# Editing a nanobody against an Echinicola HMA domain-containing protein

The target is an HMA domain-containing protein from Echinicola: MILVFRTSIGDESEVEKIAPALDHLIGNTGSWNVDLEDCDNILRVVTDQVNVNEIALALISKGYFCEELED

The starting nanobody (VHH), numbered sequentially along its chain: QVQLQESGGGLVQAGGSLRLSCAASGRTISDARMGWFRQAPGTEREFVAAIFRRGGTIYYADSVKGRFTISIDKAKNTVYLQMNSLKPEDTAVYYCAAAFRARGRGLVLYWGQGTQVTVSS

Predicted structure:
Amino acid sequence: MILVFRTSIGDESEVEKIAPALDHLIGNTGSWNVDLEDCDNILRVVTDQVNVNEIALALISKGYFCEELED
Amino acid sequence: QVQLQESGGGLVQAGGSLRLSCAASGRTISDARMGWFRQAPGTEREFVAAIFRRGGTIYYADSVKGRFTISIDKAKNTVYLQMNSLKPEDTAVYYCAAAFRARGRGLVLYWGQGTQVTVSS
Repeated sequence: MILVFRTSIGDESEVEKIAPALDHLIGNTGSWNVDLEDCDNILRVVTDQVNVNEIALALISKGYFCEELED
Repeated sequence: QVQLQESGGGLVQAGGSLRLSCAASGRTISDARMGWFRQAPGTEREFVAAIFRRGGTIYYADSVKGRFTISIDKAKNTVYLQMNSLKPEDTAVYYCAAAFRARGRGLVLYWGQGTQVTVSS
């Protein structure tokens, strides 16, 4: 499934700060990317094993807030 | 101009309680994402608790779960952190943070100046 979040991540250096946490959480069972060109600084996560709250906790634990987007 | 002002810190004995307040100005916090972080000397700032939107999901760091409670009073535009069963390792400067939706910028994060909490044994 694909989970999509608006975030407070502002640039590539901040993406690098959260990357280890997301890589650890998601592992090789899924993928993620951050689209800083989008005005909402979008995080996309492809996963079957990780839920919204786990992703939100990973971000907030590094000082970054998020909001899940719905279609 | 968003500003966050913490208060309620101080010196307390282990096992005691404190209630921290973070008053926001410049924007209503009714739809904001609010959180508390803390930093002890020589360490990185660490996450404590967060509340996303009124009635939304609440997150706690494992180290405070069951002892701390985050809440919001929308009428006072204030977020609280009730800290019970305090331990010496809870000693830190506590910072309030808020994320507001900003058109064309996603979520913009604001920080307070911090309030000192000292827990003596």

All structures and binding outcomes here are computational predictions, with nothing measured at the bench.

Design 1. Relative to the starting nanobody, our first incumbent, p.Arg33Asn, p.Ala99Gly and p.Gly106Asp weaken the predicted association. Originally, binder Arg33 forms a salt bridge with target Glu67 and, like binder Ala99, rests on target Phe65, while binder Gly106 hydrogen-bonds backbone to backbone with target Cys39. The variant cannot be placed reliably, so its contacts offer no explanation, and the edits are dropped.

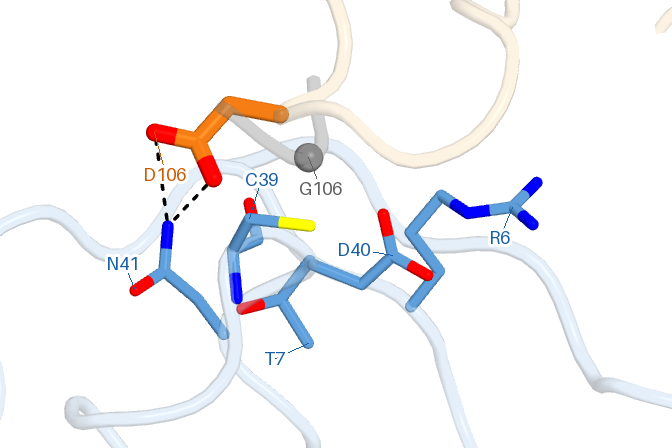
The p.Gly106Asp site near target Cys39, Asp40 and Asn41, with the old residue gray, the new side chain orange and target residues blue. Dashes in these pictures mark polar contacts in a single prediction; the text counts only contacts that most of the models share.

Design 2. Introducing p.Tyr59Asp and p.Arg105Ile leaves the nanobody a much weaker predicted binder, and the incumbent stays. Its Tyr59, in CDR2, lies along target helix residues Asn53, Ala56 and Leu57 and hydrogen-bonds to Asn53, while its Arg105, in CDR3, pairs backbones with target Cys39. No dependable pose emerges for the variant. A short carboxylate probably covers that helix poorly, though either edit could be responsible.

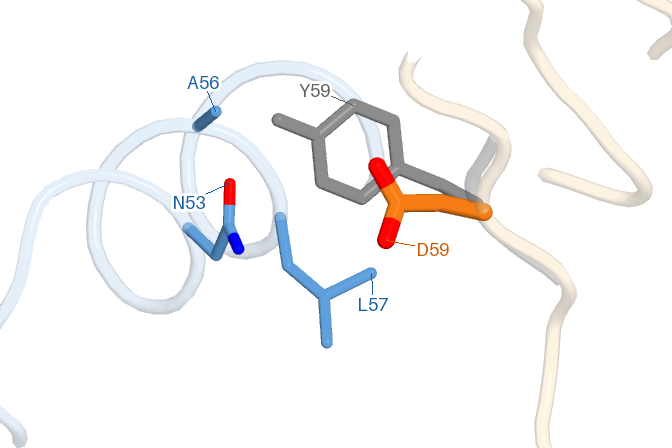
The p.Tyr59Asp edit, overlaid on the earlier pose beside target Asn53, Ala56 and Leu57.

Design 3. For p.Arg33Leu with p.Arg53Lys, the predicted outcome is a gain of affinity, and both edits carry forward. Binder Leu33, in CDR1, keeps the contact with target Phe65 but gives up the salt bridge to Glu67. Binder Lys53 only grazes that glutamate, where arginine was ion-paired. Leucine against an aromatic ring may more than repay the lost charge pairing, but the two edits are not separated.

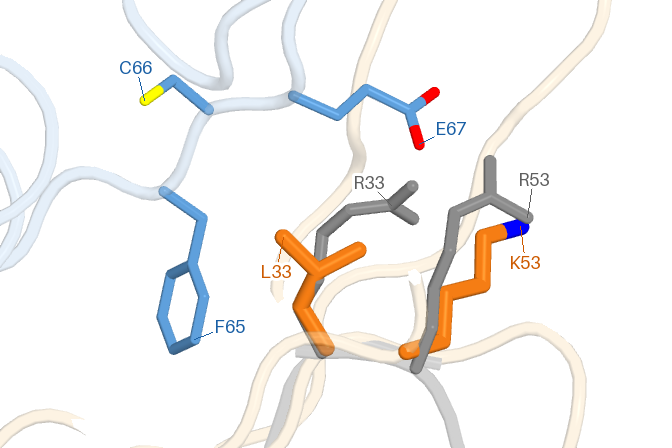
The p.Arg33Leu and p.Arg53Lys edits with target Phe65, Cys66 and Glu67.

Design 4. Predicted affinity for the p.Phe52Leu, p.Arg105Lys and p.Leu109Tyr variant goes down, so it is set aside. Binder Leu52 retains target Ile60 and Phe65 but no longer reaches Cys66, and binder Tyr109 keeps target Ser8 while leaving Phe65. The backbone hydrogen bonds from binder position 105 to target Cys39 and from binder Leu107 to target Thr7 also disappear, which suggests a less well seated CDR3.

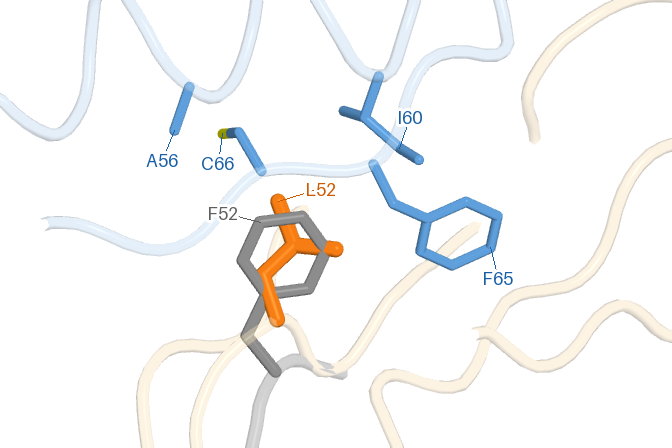
The p.Phe52Leu edit among target Ala56, Ile60, Phe65 and Cys66.

Design 5. Relative to the incumbent, p.Tyr59His, p.Ala99Tyr and p.Gly104Trp greatly weaken the modelled association, and none is kept. Histidine shrinks the binder ring lying on the target helix, while large aromatics replace binder Ala99, against target Phe65, and binder Gly104, which skims target Cys39. Crowding is plausible, but the variant's placement is too uncertain to show it.

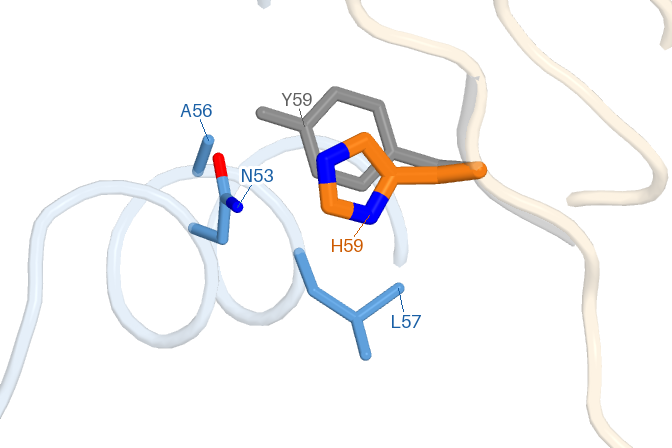
The p.Tyr59His edit, superposed on the earlier pose with target Asn53, Ala56 and Leu57.

Design 6. Combining p.Phe52Tyr and p.Arg105Leu leaves the nanobody about as good a predicted binder, so the incumbent stands. Binder Tyr52 contacts target Phe65 alone, where phenylalanine also reached Ile60 and Cys66, and binder Leu109 slips off target Ser8. Binder Leu105 preserves the bond to target Cys39, which makes sense for a main-chain interaction that needs no charged side chain.

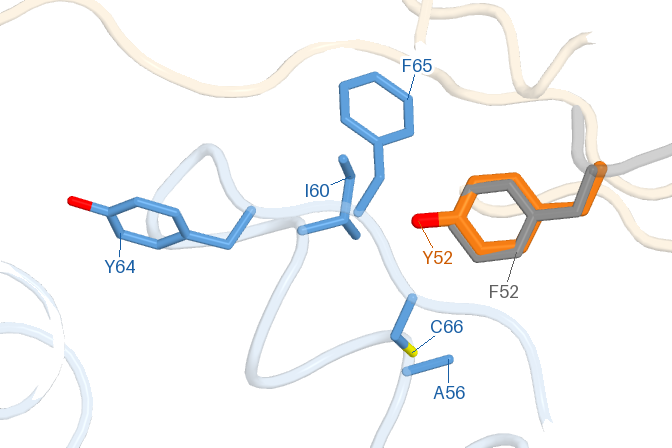
The p.Phe52Tyr edit beside target Ile60, Tyr64, Phe65 and Cys66.

Design 7. With p.Phe52Tyr, p.Arg105Leu and p.Leu109Val, the prediction is a gain of affinity, and all three enter the incumbent. Binder Tyr52 and Leu105 behave as in design 6, so the valine makes the difference in this background. Binder Val109 touches target Phe65 without leucine's former contact to target Ser8, but design 6 also lacked that contact. The contacts therefore leave the gain unexplained; a compact, beta-branched residue may simply support the loop better.

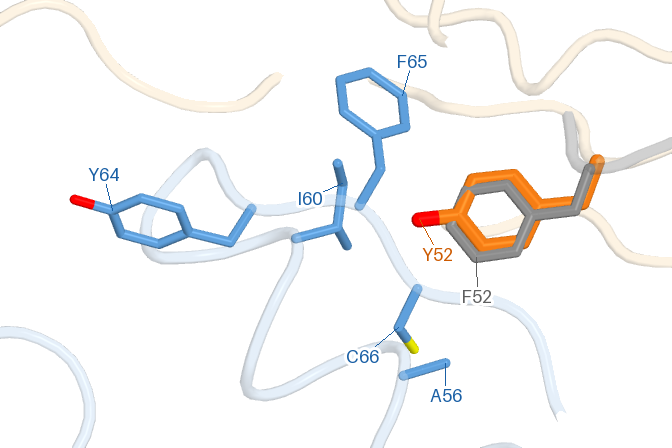
The p.Phe52Tyr edit with target Ala56, Ile60, Phe65 and Cys66 around it.

Design 8. Computed affinity for the p.Gly35Lys, p.Arg101Lys and p.Gly106Leu variant falls steeply, and the incumbent is unchanged. Before the edits, binder Gly35 sits at the fringe of target Phe65, binder Arg101 lies against target Arg6, and binder Gly106 bonds to the target Cys39 backbone. The variant has no trustworthy bound arrangement. One or both glycine sites may lack room for a large side chain.

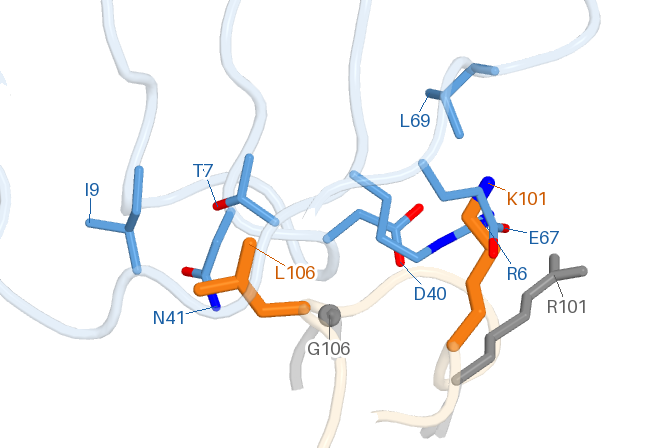
The p.Gly106Leu and p.Arg101Lys edits, laid onto the earlier pose near target Arg6, Asp40, Asn41 and Glu67.

Design 9. Against the incumbent, p.Tyr52Ile, p.Ala99Trp and p.Leu107His sharply weaken the predicted association and are discarded. Binder Ile52 adds a contact with target Glu67, and binder Trp99 hydrogen-bonds to the target Gly63 backbone. However, binder Leu107 spanned target Arg6, Thr7, Ser8, Phe65 and Cys66, whereas histidine keeps only Phe65 and loses the Thr7 backbone bond. Binder Phe37 also leaves target Gly63 and Phe65, and binder Tyr59 loses its hydrogen bond, suggesting a shift across the whole interface.

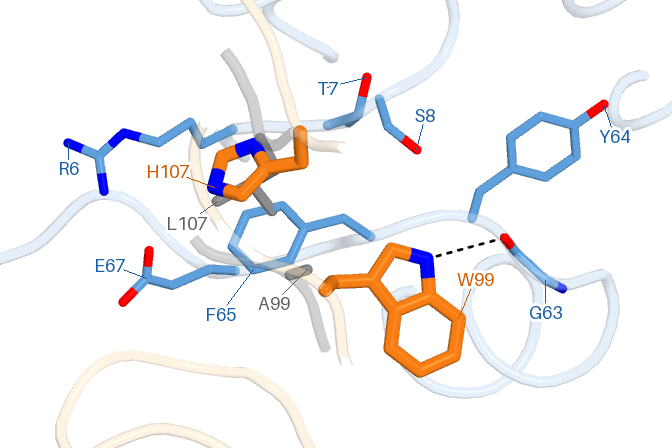
The p.Leu107His and p.Ala99Trp edits with target Arg6, Thr7, Ser8, Gly63 and Phe65.

Design 10. Making p.Thr57Ser and p.Gly106Ser leaves the nanobody a stronger predicted binder and the new incumbent. Binder position 57 hardly meets target Asn53 either way. In CDR3, Ser106 trades glycine's backbone bond with target Cys39 for packing against target Asn41. Binder Leu105 also releases Cys39, now nestling against target Asp40 and hydrogen-bonding through its main chain to Asp40 and the Asn41 backbone. This rearrangement is a likely source of the gain, although neither edit is tested alone.

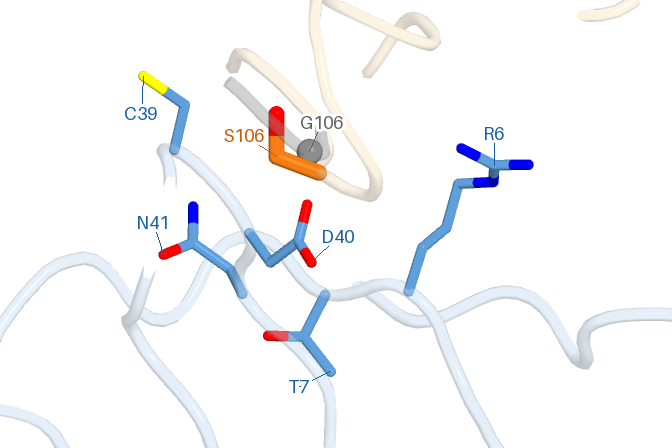
The p.Gly106Ser edit next to target Cys39, Asp40 and Asn41.

Design 11. For p.Leu33Tyr, p.Leu105Gln and p.Ser106Ile, the predicted outcome is a large loss of affinity, so none advances. Binder Tyr33 gains a hydrogen bond to target Glu67. Binder Gln105, though, gives up leucine's packing against target Arg6, Ile42 and Leu69, and its backbone bonds to Arg6 in place of Asp40 and Asn41. Binder Ile106 moves to target Cys39, and binder Leu107 loses its bond to target Thr7. The new polar contacts apparently cannot make up for the disturbed loop.

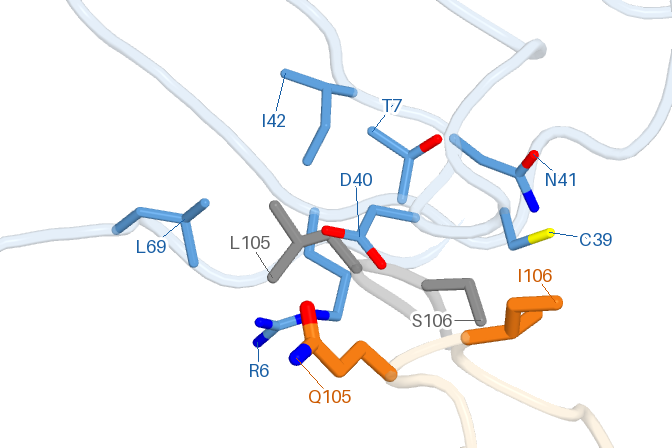
The p.Leu105Gln and p.Ser106Ile edits among target Arg6, Cys39, Asp40, Asn41, Ile42 and Leu69.

Design 12. Predicted affinity for the p.Ala99Pro and p.Arg101Gln variant drops a long way, and the incumbent holds. Its Arg101 by now forms a salt bridge with target Glu67 while lying against the like-charged target Arg6. Glutamine removes the possible repulsion, but also the bridge. Binder Pro99 still meets target Phe65, yet binder Tyr52 leaves that ring, and binder Leu105 loses target Leu69 and the Asn41 backbone bond. Proline may distort CDR3, compounding the lost ion pair.

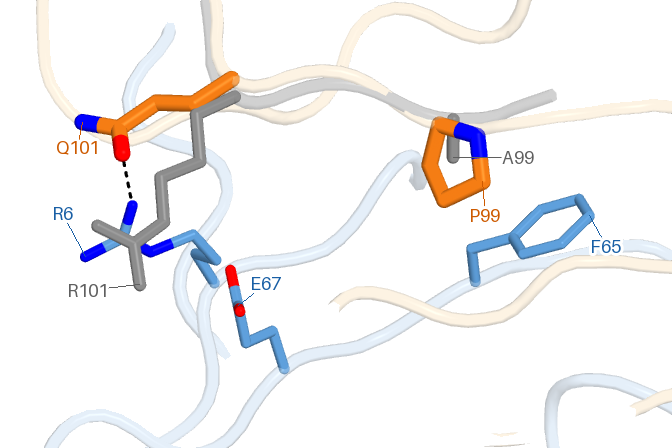
The p.Arg101Gln and p.Ala99Pro edits with target Arg6, Phe65 and Glu67.

Design 13. Compared with the incumbent, p.Arg101Tyr and p.Leu105Phe weaken the computed association and are not adopted. Binder Tyr101 stays against target Arg6 and replaces the Glu67 salt bridge with a hydrogen bond. Binder Phe105 covers the same residues as leucine, but its backbone bonds to target Arg6 instead of Asp40 and Asn41, while binder Ser106 picks up the target Cys39 backbone. Keeping the hydrophobic contacts seems insufficient when the polar ones change.

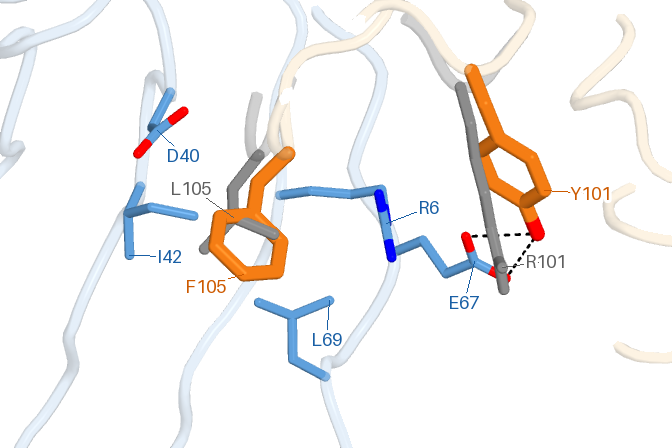
The p.Leu105Phe and p.Arg101Tyr edits beside target Arg6, Asp40, Ile42, Glu67 and Leu69.

Design 14. Pairing p.Leu33Asp with p.Leu107Phe leaves a far weaker predicted binder, and the incumbent remains. Binder Phe107 extends to target Glu67 but forfeits the Thr7 backbone bond, and binder Leu105 and Ser106 lose their hold on target Asn41. Binder Asp33 still touches target Phe65, putting a carboxylate against a nonpolar ring, which is probably costly. The salt bridge that the incumbent's Lys53 now makes with target Glu67 also breaks.

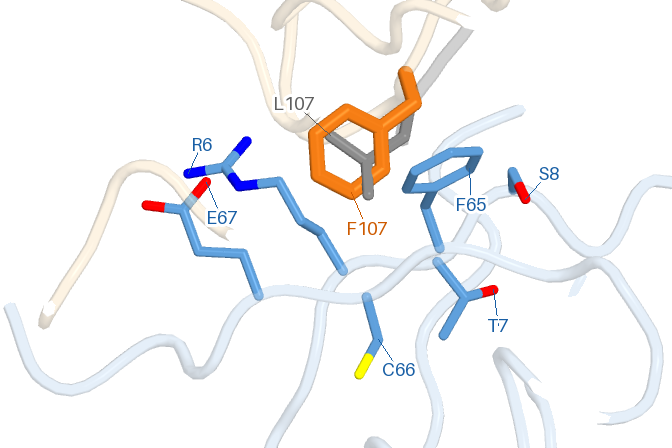
The p.Leu107Phe edit among target Arg6, Thr7, Ser8, Phe65, Cys66 and Glu67.

Design 15. For p.Ser57Gln with p.Leu107Asn, the prediction is a severe loss of affinity, and both are dropped. Binder Ser57 is only marginally in contact with target Asn53, whereas binder Leu107 bridges the target segments around Thr7 and Phe65. I suspect the loss of that hydrophobic bridge, but there is no reliable pose to confirm it.

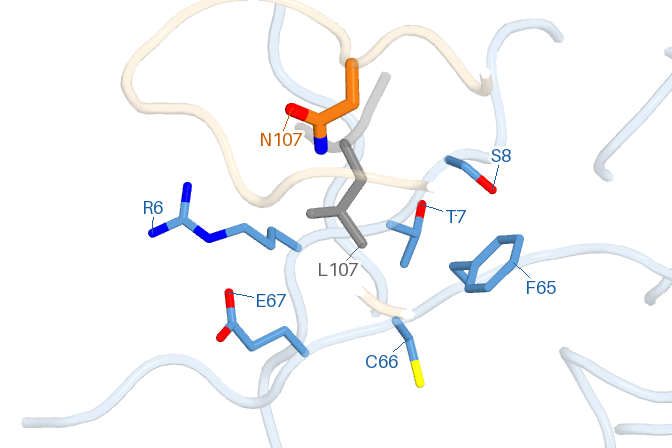
The p.Leu107Asn edit, overlaid on the earlier pose with target Arg6, Thr7, Ser8, Phe65 and Cys66.

Design 16. Expected affinity for the p.Gly35Lys, p.Tyr59Phe and p.Arg101Glu variant goes down sharply, leaving the incumbent in place. The edits add bulk and charge near target Phe65, remove the hydroxyl available to target Asn53, and reverse the charge facing target Glu67. Any of these could hurt, and with the binding geometry unresolved, none can be singled out.

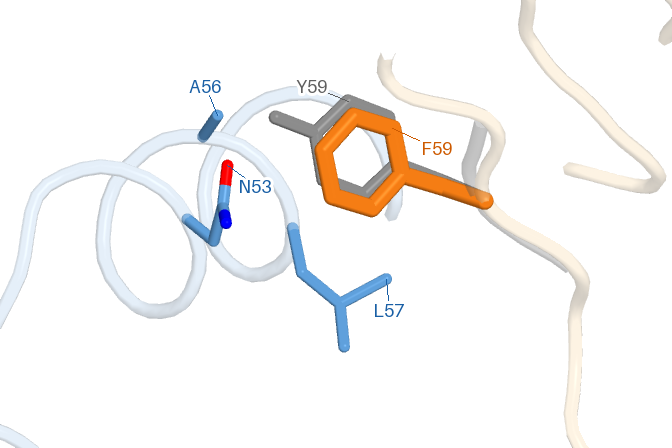
The p.Tyr59Phe edit, superposed on the earlier pose beside target Asn53, Ala56 and Leu57.

The best overall is design 10, which has a confidently modelled interface and is predicted to bind far better than the start. It carries p.Arg33Leu, p.Phe52Tyr, p.Arg53Lys, p.Thr57Ser, p.Arg105Leu, p.Gly106Ser and p.Leu109Val.

Its sequence: QVQLQESGGGLVQAGGSLRLSCAASGRTISDALMGWFRQAPGTEREFVAAIYKRGGSIYYADSVKGRFTISIDKAKNTVYLQMNSLKPEDTAVYYCAAAFRARGLSLVVYWGQGTQVTVSS

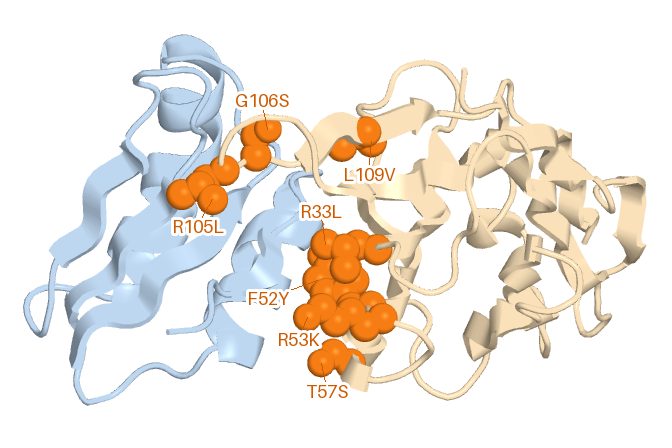
The whole final complex, with the target pale blue, the binder pale orange and side chains that differ from the start as orange spheres.

The predictions favor a largely hydrophobic enclosure for target Phe65, built from binder Leu33, Phe37, Tyr52, Ala97, Ala99, Leu107 and Val109, with compact residues at 99 and 109. Aromatics cover the target helix: binder Phe37 and Phe47 meet target Ile60, and binder Tyr59 lies over target Asn53, Ala56 and Leu57. Positive side chains at binder 53 and 101 pair with target Glu67.

In CDR3, they favor leucine at 107 with its backbone bonded to target Thr7, leucine at 105 reaching target Ile42 and Leu69 with its backbone bonded to Asp40 and Asn41, and a small serine at 106. Every variant seen to lose the Thr7 or Asn41 backbone bond fares worse, even when it adds contacts elsewhere. The predictions also disfavor designs that replace binder Tyr59, Ala99, Arg101 or Leu107, put lysine at 35, or put aspartate or a bulky aliphatic residue at 106. Those edits always come with others, so each is a caution whose individual cost remains unknown.